User: The target is Avd, a diversity-generating retroelement protein from cyanobacteria. The site is a mostly helical surface mixing hydrophobic and charged side chains.

Target sequence: MPITAELPIIQKTYDLIKWYVPILNRLPKHQRFQLGDRMVFGLYELLEGLILARYQRDKLPQLQRLNSKLDVLRYQTRLLLDFDLLSHQRYQYVGQLINGIGTELGGWIRQQKEKPSVRRQTTAARKSGKTPQLTPEF

Starting minibinder: MTIEELIEELEILAFAIYFTSARLKFLAKNPNASPSEIEKLRRNLKIFIKMFNKVYKEFVKEIKKEEKQ

Predicted structure:
């Protein structure tokens, strides 16, 4: 599989981590333990999940789970703004980065839904009462 | 891929290897850790290492091509 086909979203996520994690690690101690560390862990899980999706035959459940994690990140980022822990400028910038990743992820999800063999296999698995996403592998 | 792109990919995979290893270390200290969760992380780590090695071989090939200039 060409690495470059999936690399832009993986590179964007890595770039987000390089920018965001130092900011999160410098939050006040109480906010670090309750919010910052959760966000850092979520960012790492996002990157890991995107890399692993390259190896999964049925990528759709993983990609949809990652899309939900990205939404959680949006809410957590909003909380930082609301707590005056993130400037409006940084909030707008990180929003642009998150939206760029979201656009790429949405496109990848759409691509997987349009594959006949993946779509048929996923539907059959869900109808058998064993949905691959009832127990997230992460 | 350019040499710079290959270096970026190596760095990304190195982070994935590090974070998977760190999660395994954390679970080894947790008496409630699921053996199946640990095994999943071990498999993921193997995948990341395999990907790293493939990219590294490509990186070496590109370096040698530039040395012949």
């Amino acid at each position: 599989m060409p690495i470059t086909a999936e690399l832009p979203i993986i590179q964007k996520t890595y770039d987000l981590i390089k920018w965001y994690v130092p900011i999160l690690n410098r939050l006040p101690k109480h906010q670090r333990f309750q919010l910052g560390d959760r966000m850092v862990f979520g960012l790492y899980e996002l990157l890991e999940g995107l890399i692993l999706a390259r190896y999964q035959r049925d990528k759709l459940p993983q990609l949809q789970r990652l899309n939900s994690k990205l939404d959680v990140l949006r809410y957590q980022t909003r909380l930082l703004l609301d707590f005056d822990l993130l400037s409006h400028q940084r909030y707008q910038y990180v929003g642009q980065l998150i939206n760029g990743i979201g656009t790429e992820l949405g496109g990848w999800i759409r691509q997987q839904k349009e594959k006949p063999s993946v779509r048929r296999q996923t539907t059959a698995a869900r109808k058998s009462g064993k949905t691959p996403q009832l127990t997230p592998e992460f | 891929m350019t040499i710079e792109e290959l270096i970026e990919e190596l760095e990304i995979l190195a982070f994935a290897i590090y974070f998977t290893s760190a999660r395994l270390k954390f679970l080894a200290k947790n008496p409630n850790a699921s053996p199946s969760e640990i095994e999943k992380l071990r498999r993921n780590l193997k995948i990341f290492i395999k990907m790293f090695n493939k990219v590294y071989k490509e990186f070496v090939k590109e370096i040698k091509k530039e040395e012949k200039q």

What should I know first?

Reply: All structures and binding changes here are computed, not measured. The model cannot place the starting binder reliably, so its contacts are unknown.

User: What does binder Phe48 to Ala, in the second helix, do?

Reply: It is predicted to be harmless, but no help. Placement stays uncertain, so this says little about the position. The start remains the best design so far.

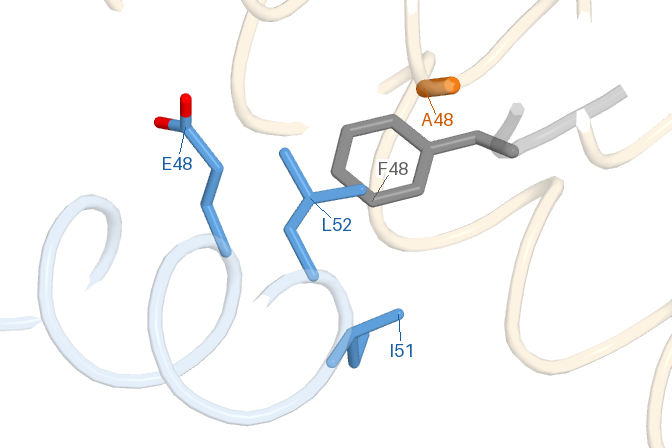
Phe48 to Ala near target Glu48, Ile51 and Leu52, with the old side chain gray, the new orange and target residues blue. These views use one predicted model apiece and draw its polar contacts as dashes; only those that persist from model to model count as bonds in the text.

User: And Glu9 to Trp, Phe19 to Trp, Asn44 to Val and Ile47 to Phe together?

Reply: The modelled interaction gets weaker, and they are dropped. With no reliable placement, contacts cannot explain why.

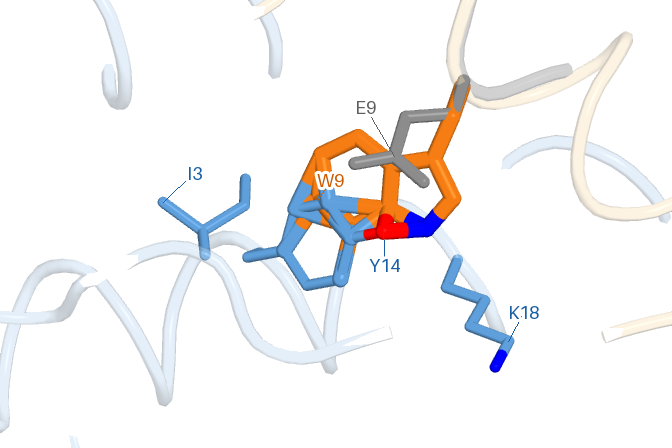
Glu9 to Trp, overlaid on the variant's pose, near target Ile3, Tyr14 and Lys18.

User: What about Phe19 to Tyr alone?

Reply: Predicted binding hardly changes and the pose remains unsettled, so Phe stays.

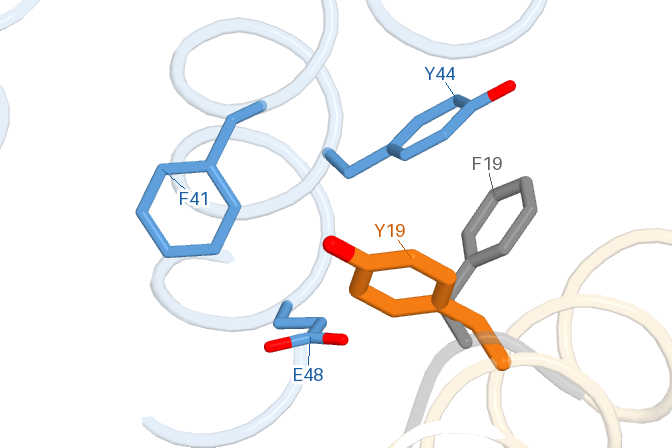
Phe19 to Tyr near target Phe41, Tyr44 and Glu48.

User: Next come Ile12 to Leu and Phe26 to Gly, both in the first helix.

Reply: They are predicted to strengthen binding, giving a new best design so far with a defined pose. Leu12 rests against target Ile10, Ile51 and Arg54, while Gly26 makes no lasting contact. Leucine may fit that largely hydrophobic patch better, but removing Phe26 could also matter.

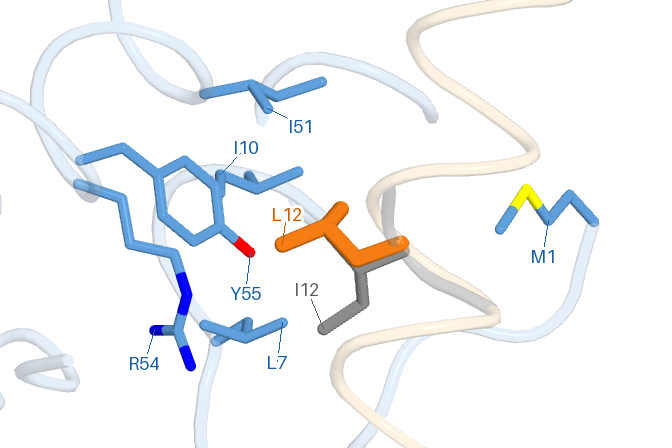
Ile12 to Leu, overlaid on the variant's pose, near target Ile10, Ile51 and Arg54.

User: Phe19 now touches target Tyr44, Leu47 and Glu48, and Met51 touches target Tyr55. What of Phe19 to Leu with Met51 to Ala?

Reply: That is a predicted loss, so neither stays. Leu19 no longer reaches target Leu47, though Ala51 still meets Tyr55 and binder Arg23 gains contact with Glu45. Both smaller side chains probably bury less surface.

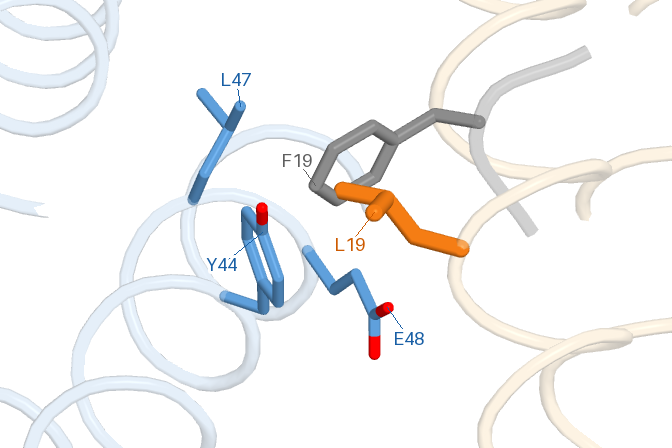
Phe19 to Leu near target Tyr44, Leu47 and Glu48.

User: Glu9 forms a salt bridge with target Arg54 and a hydrogen bond to Tyr55. Phe15 touches target Tyr14, Leu47 and Ile51, and Ala16 also meets Ile51. What about Glu9 to Arg, Phe15 to Glu, Ala16 to Leu and Phe19 to His?

Reply: This variant is far less likely to bind, by the model, and is discarded. It loses its defined pose. Repulsion from target Arg54, polar groups in a hydrophobic patch and crowding at position 16 could each contribute.

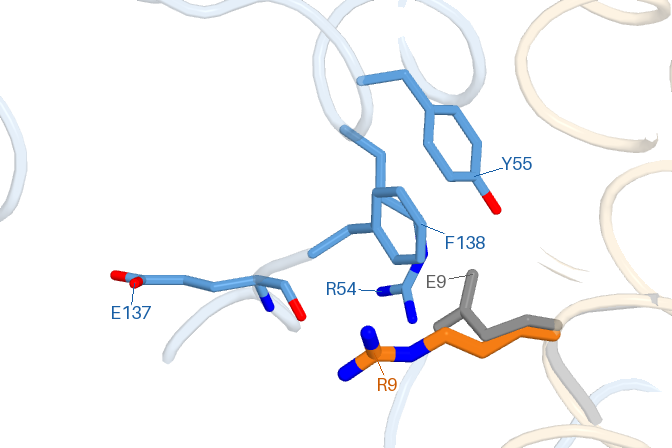
Glu9 to Arg, overlaid on the earlier pose, near target Arg54 and Tyr55.

User: Glu8 touches target Thr4 and lies near Glu6, while Lys54 has no lasting contact. How do Glu8 to Asp, Glu9 to Lys, Phe15 to Val and Lys54 to Arg fare?

Reply: They are predicted to weaken binding greatly and are rejected. Placement becomes uncertain again. Reversing the charge at position 9 and removing the ring at 15 are plausible causes, though neither is isolated.

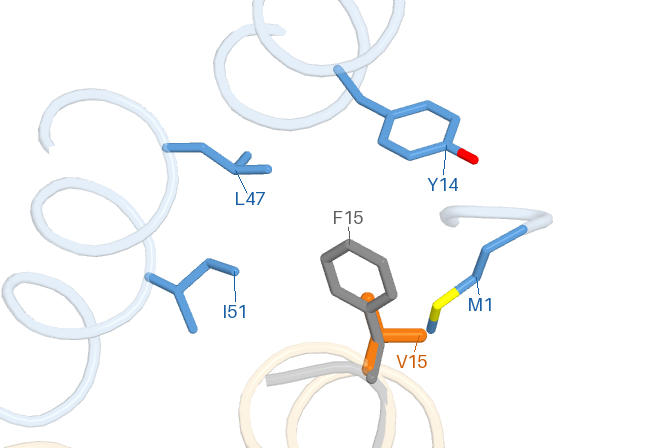
Phe15 to Val, overlaid on the earlier pose, near target Tyr14, Leu47 and Ile51.

User: Glu37, in the second helix, sits close to target Glu45. What does Glu37 to Thr do?

Reply: The modelled interaction gets stronger, and the mutation is kept. Thr37 has no consistent contact here, so relief of repulsion between two acids is the likely reason. Binder Glu9 also settles against target Tyr55.

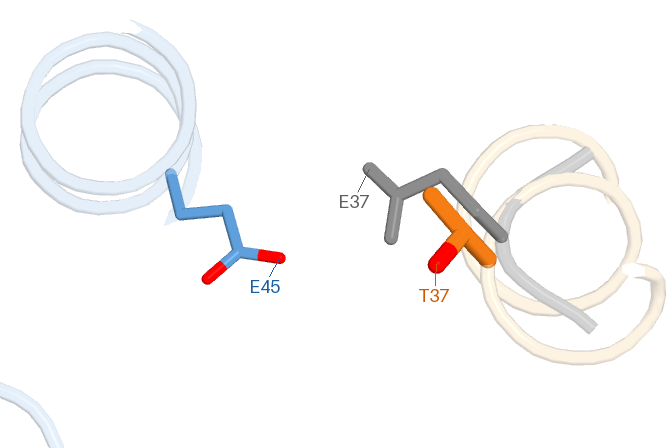
Glu37 to Thr near target Glu45.

User: Val55 has no regular partner on the target. And Val55 to Tyr?

Reply: A predicted gain makes this the best design so far. The new ring meets the target's own Tyr55, apparently spanning a gap that valine cannot.

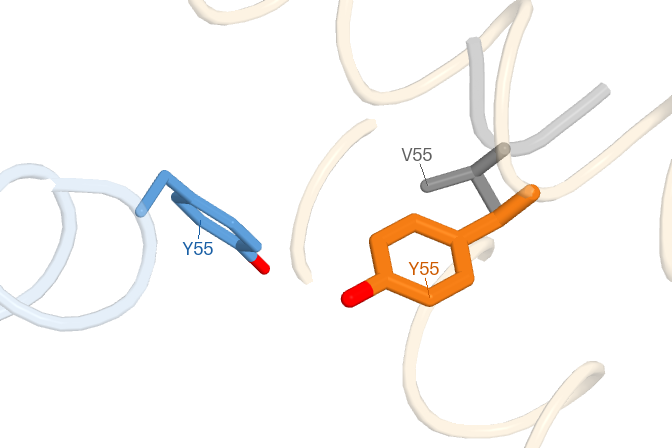
Binder Val55 to Tyr near target Tyr55.

User: Glu9 engages target Arg54 and Tyr55, while Tyr18 has no stable contact. What about Glu9 to Asp with Tyr18 to Lys?

Reply: The pair is predicted to be helpful and carries forward. Asp9 preserves the salt bridge, hydrogen bond and packing, and Lys18 stays uninvolved. Binder Leu12 trades target Arg54 for Tyr55, and binder Lys40 nears target Lys69. These shifts don't clearly explain the result.

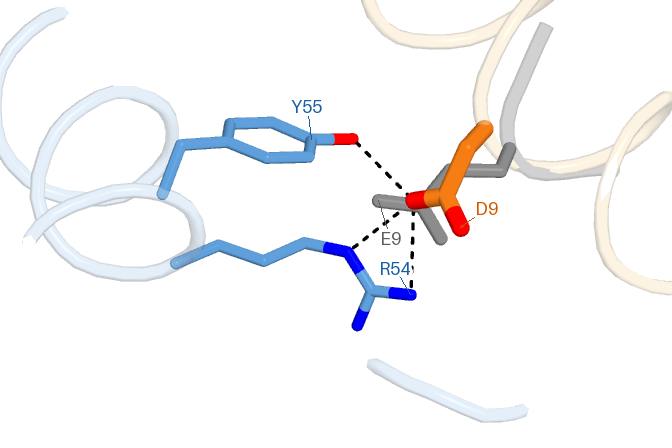
Glu9 to Asp near target Arg54 and Tyr55.

User: Lys40 has that like-charged neighbor, while Leu27, Lys29 and Glu62 lack lasting contacts. What of Leu27 to Phe, Lys29 to Ala, Lys40 to Arg and Glu62 to Gln?

Reply: The result is more likely to bind, by the model, and all four stay. Phe27 reaches target Phe41 and Arg40 pairs with Glu45, while Ala29 and Gln62 remain uninvolved. Binder Thr20 now touches and hydrogen-bonds to target Glu48, and binder Arg23 loses packing there but bridges to Glu45. Added aromatic contact and charge pairing may share the credit.

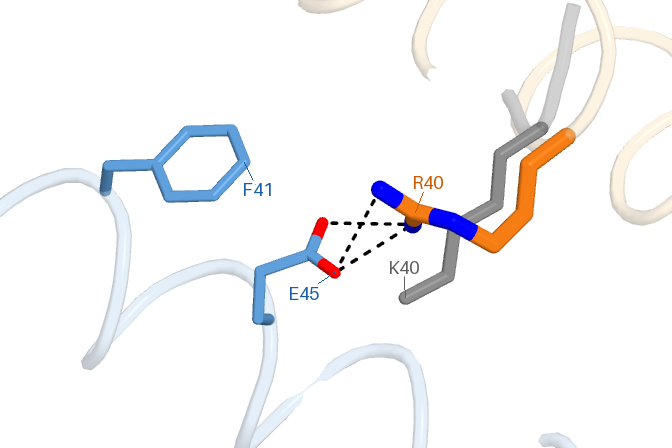
Lys40 to Arg near target Phe41 and Glu45.

User: Arg23 lies against target Tyr44 and forms salt bridges with Glu45 and Glu48. What happens with Arg23 to Leu?

Reply: It is predicted to be harmful, so Arg stays. Leucine keeps the Tyr44 contact but loses both bridges, and binder Thr20 stops packing against target Glu48. Packing alone apparently cannot replace the charge.

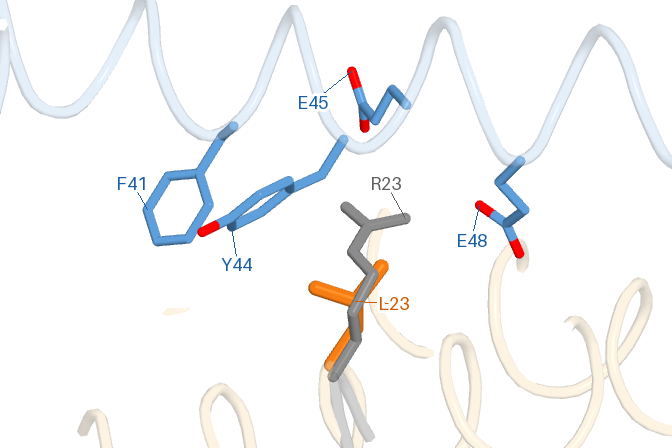
Arg23 to Leu near target Tyr44, Glu45 and Glu48.

User: Phe15 nestles among target Met1, Tyr14, Leu47 and Ile51. What about Phe15 to Asn?

Reply: Predicted binding weakens, and Phe is retained. Asn15 only grazes target Met1 and Pro2, probably too small and polar to fill this hydrophobic pocket.

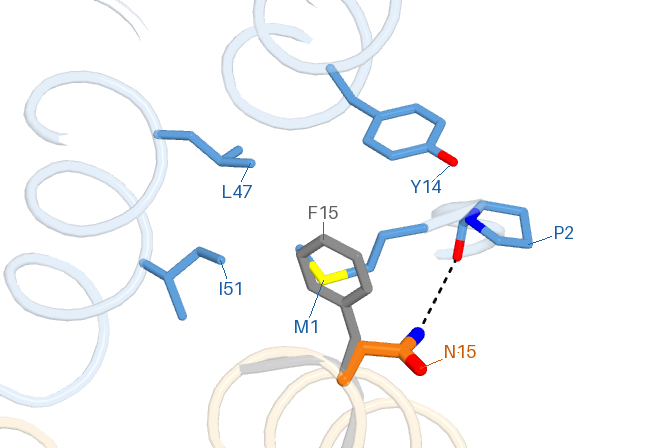
Phe15 to Asn near target Met1, Pro2, Tyr14, Leu47 and Ile51.

User: Glu8 touches target Thr4. And Glu8 to Pro?

Reply: The modelled interaction is essentially unchanged, so Glu stays. Proline also meets Thr4, suggesting this contact needs no charge.

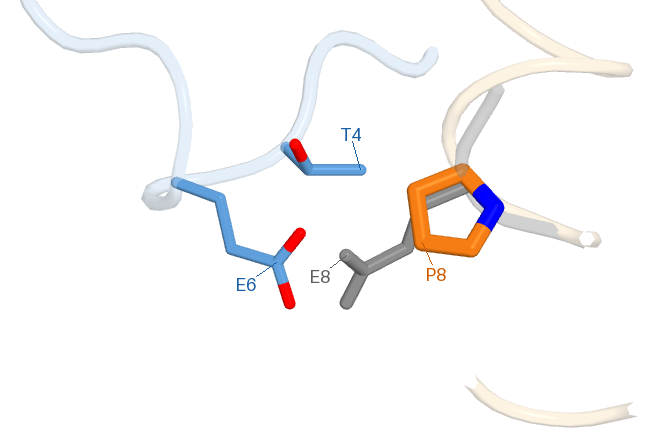
Glu8 to Pro near target Thr4 and Glu6.

User: Asp9 holds target Arg54 and Tyr55, and Leu13 leans on that same tyrosine. What about Asp9 to His with Leu13 to Tyr?

Reply: This brings a large predicted loss and is set aside. His9 only hydrogen-bonds to target Arg54, and Tyr13 shifts to Ile51. Binder Leu12 and Tyr55 also leave target Tyr55, though binder Ile47 gains it, and binder Phe48 leaves Glu48. The lost salt bridge and disturbed packing could both be responsible.

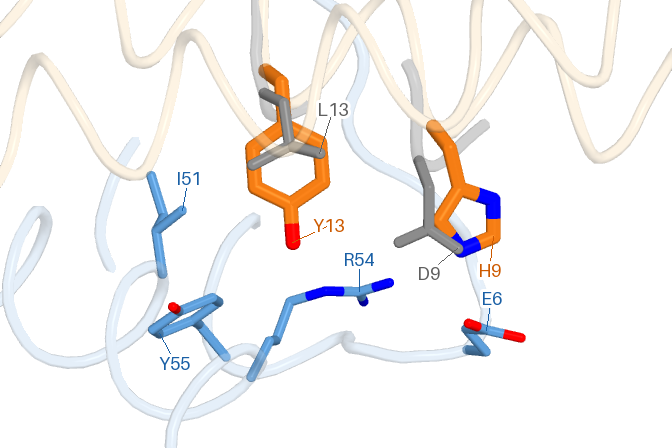
Asp9 to His and Leu13 to Tyr near target Ile51, Arg54 and Tyr55.

User: Leu41 just brushes target Glu45 and Glu48. What does Leu41 to Arg do?

Reply: The modelled interaction gets much weaker, so Leu stays. Arg41 forms a salt bridge with target Glu48, but binder Thr20 loses its hydrogen bond there. Arginine may crowd an acid that already has partners, though the contacts don't fully explain the size of the drop.

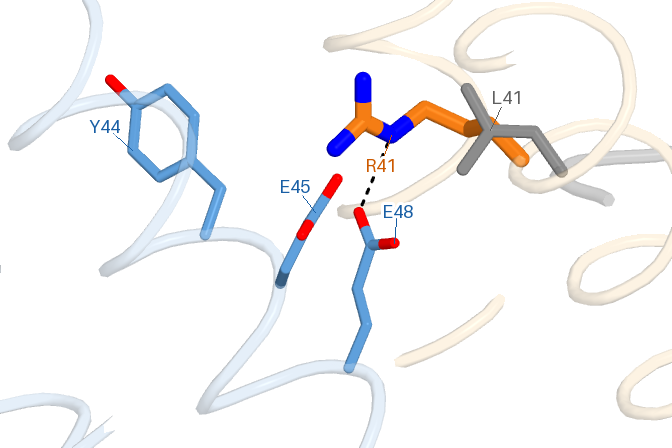
Leu41 to Arg near target Tyr44, Glu45 and Glu48.

User: Which design is best overall?

Reply: The one from the step that adds Phe27 and Arg40. It has a confidently modelled interface and is predicted to bind far better than the start.

Final sequence: MTIEELIEDLELLAFAIKFTSARLKGFAANPNASPSTIERLRRNLKIFIKMFNKYYKEFVKQIKKEEKQ

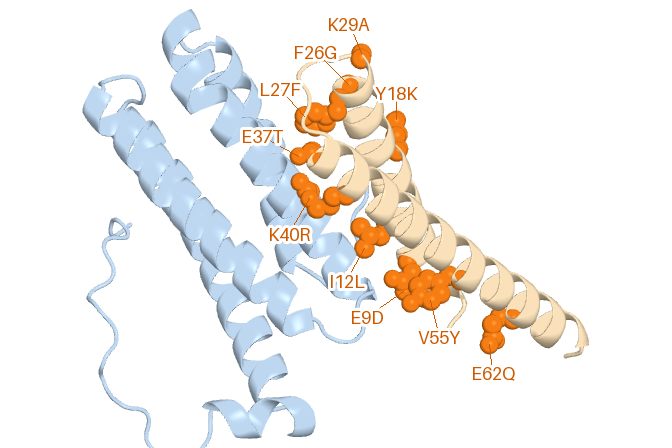
The final complex, with the target pale blue, the binder pale orange and side chains changed from the start as orange spheres.

User: What does this target want from a binder?

Reply: The predictions favor a hydrophobic center: binder Leu12, Phe15, a small Ala16 and Phe19 covering target Ile10, Tyr14, Tyr44, Leu47 and Ile51, with binder Ile47 and Phe48 on Leu52. Binder Leu13, Met51 and Tyr55 surround target Tyr55, and binder Phe27 and Thr37 meet Phe41. Support is clearest for the rings at 15 and 55, which have single-mutation comparisons.

They also favor matched charges: an acid at binder position 9 for target Arg54, and arginines at 23 and 40 for Glu45, with Arg23, Thr20 and Asn44 serving Glu48. They argue against an acid at 37, a small polar residue at 15, losing the charge at 23, and an extra arginine at 41, even though it makes a salt bridge.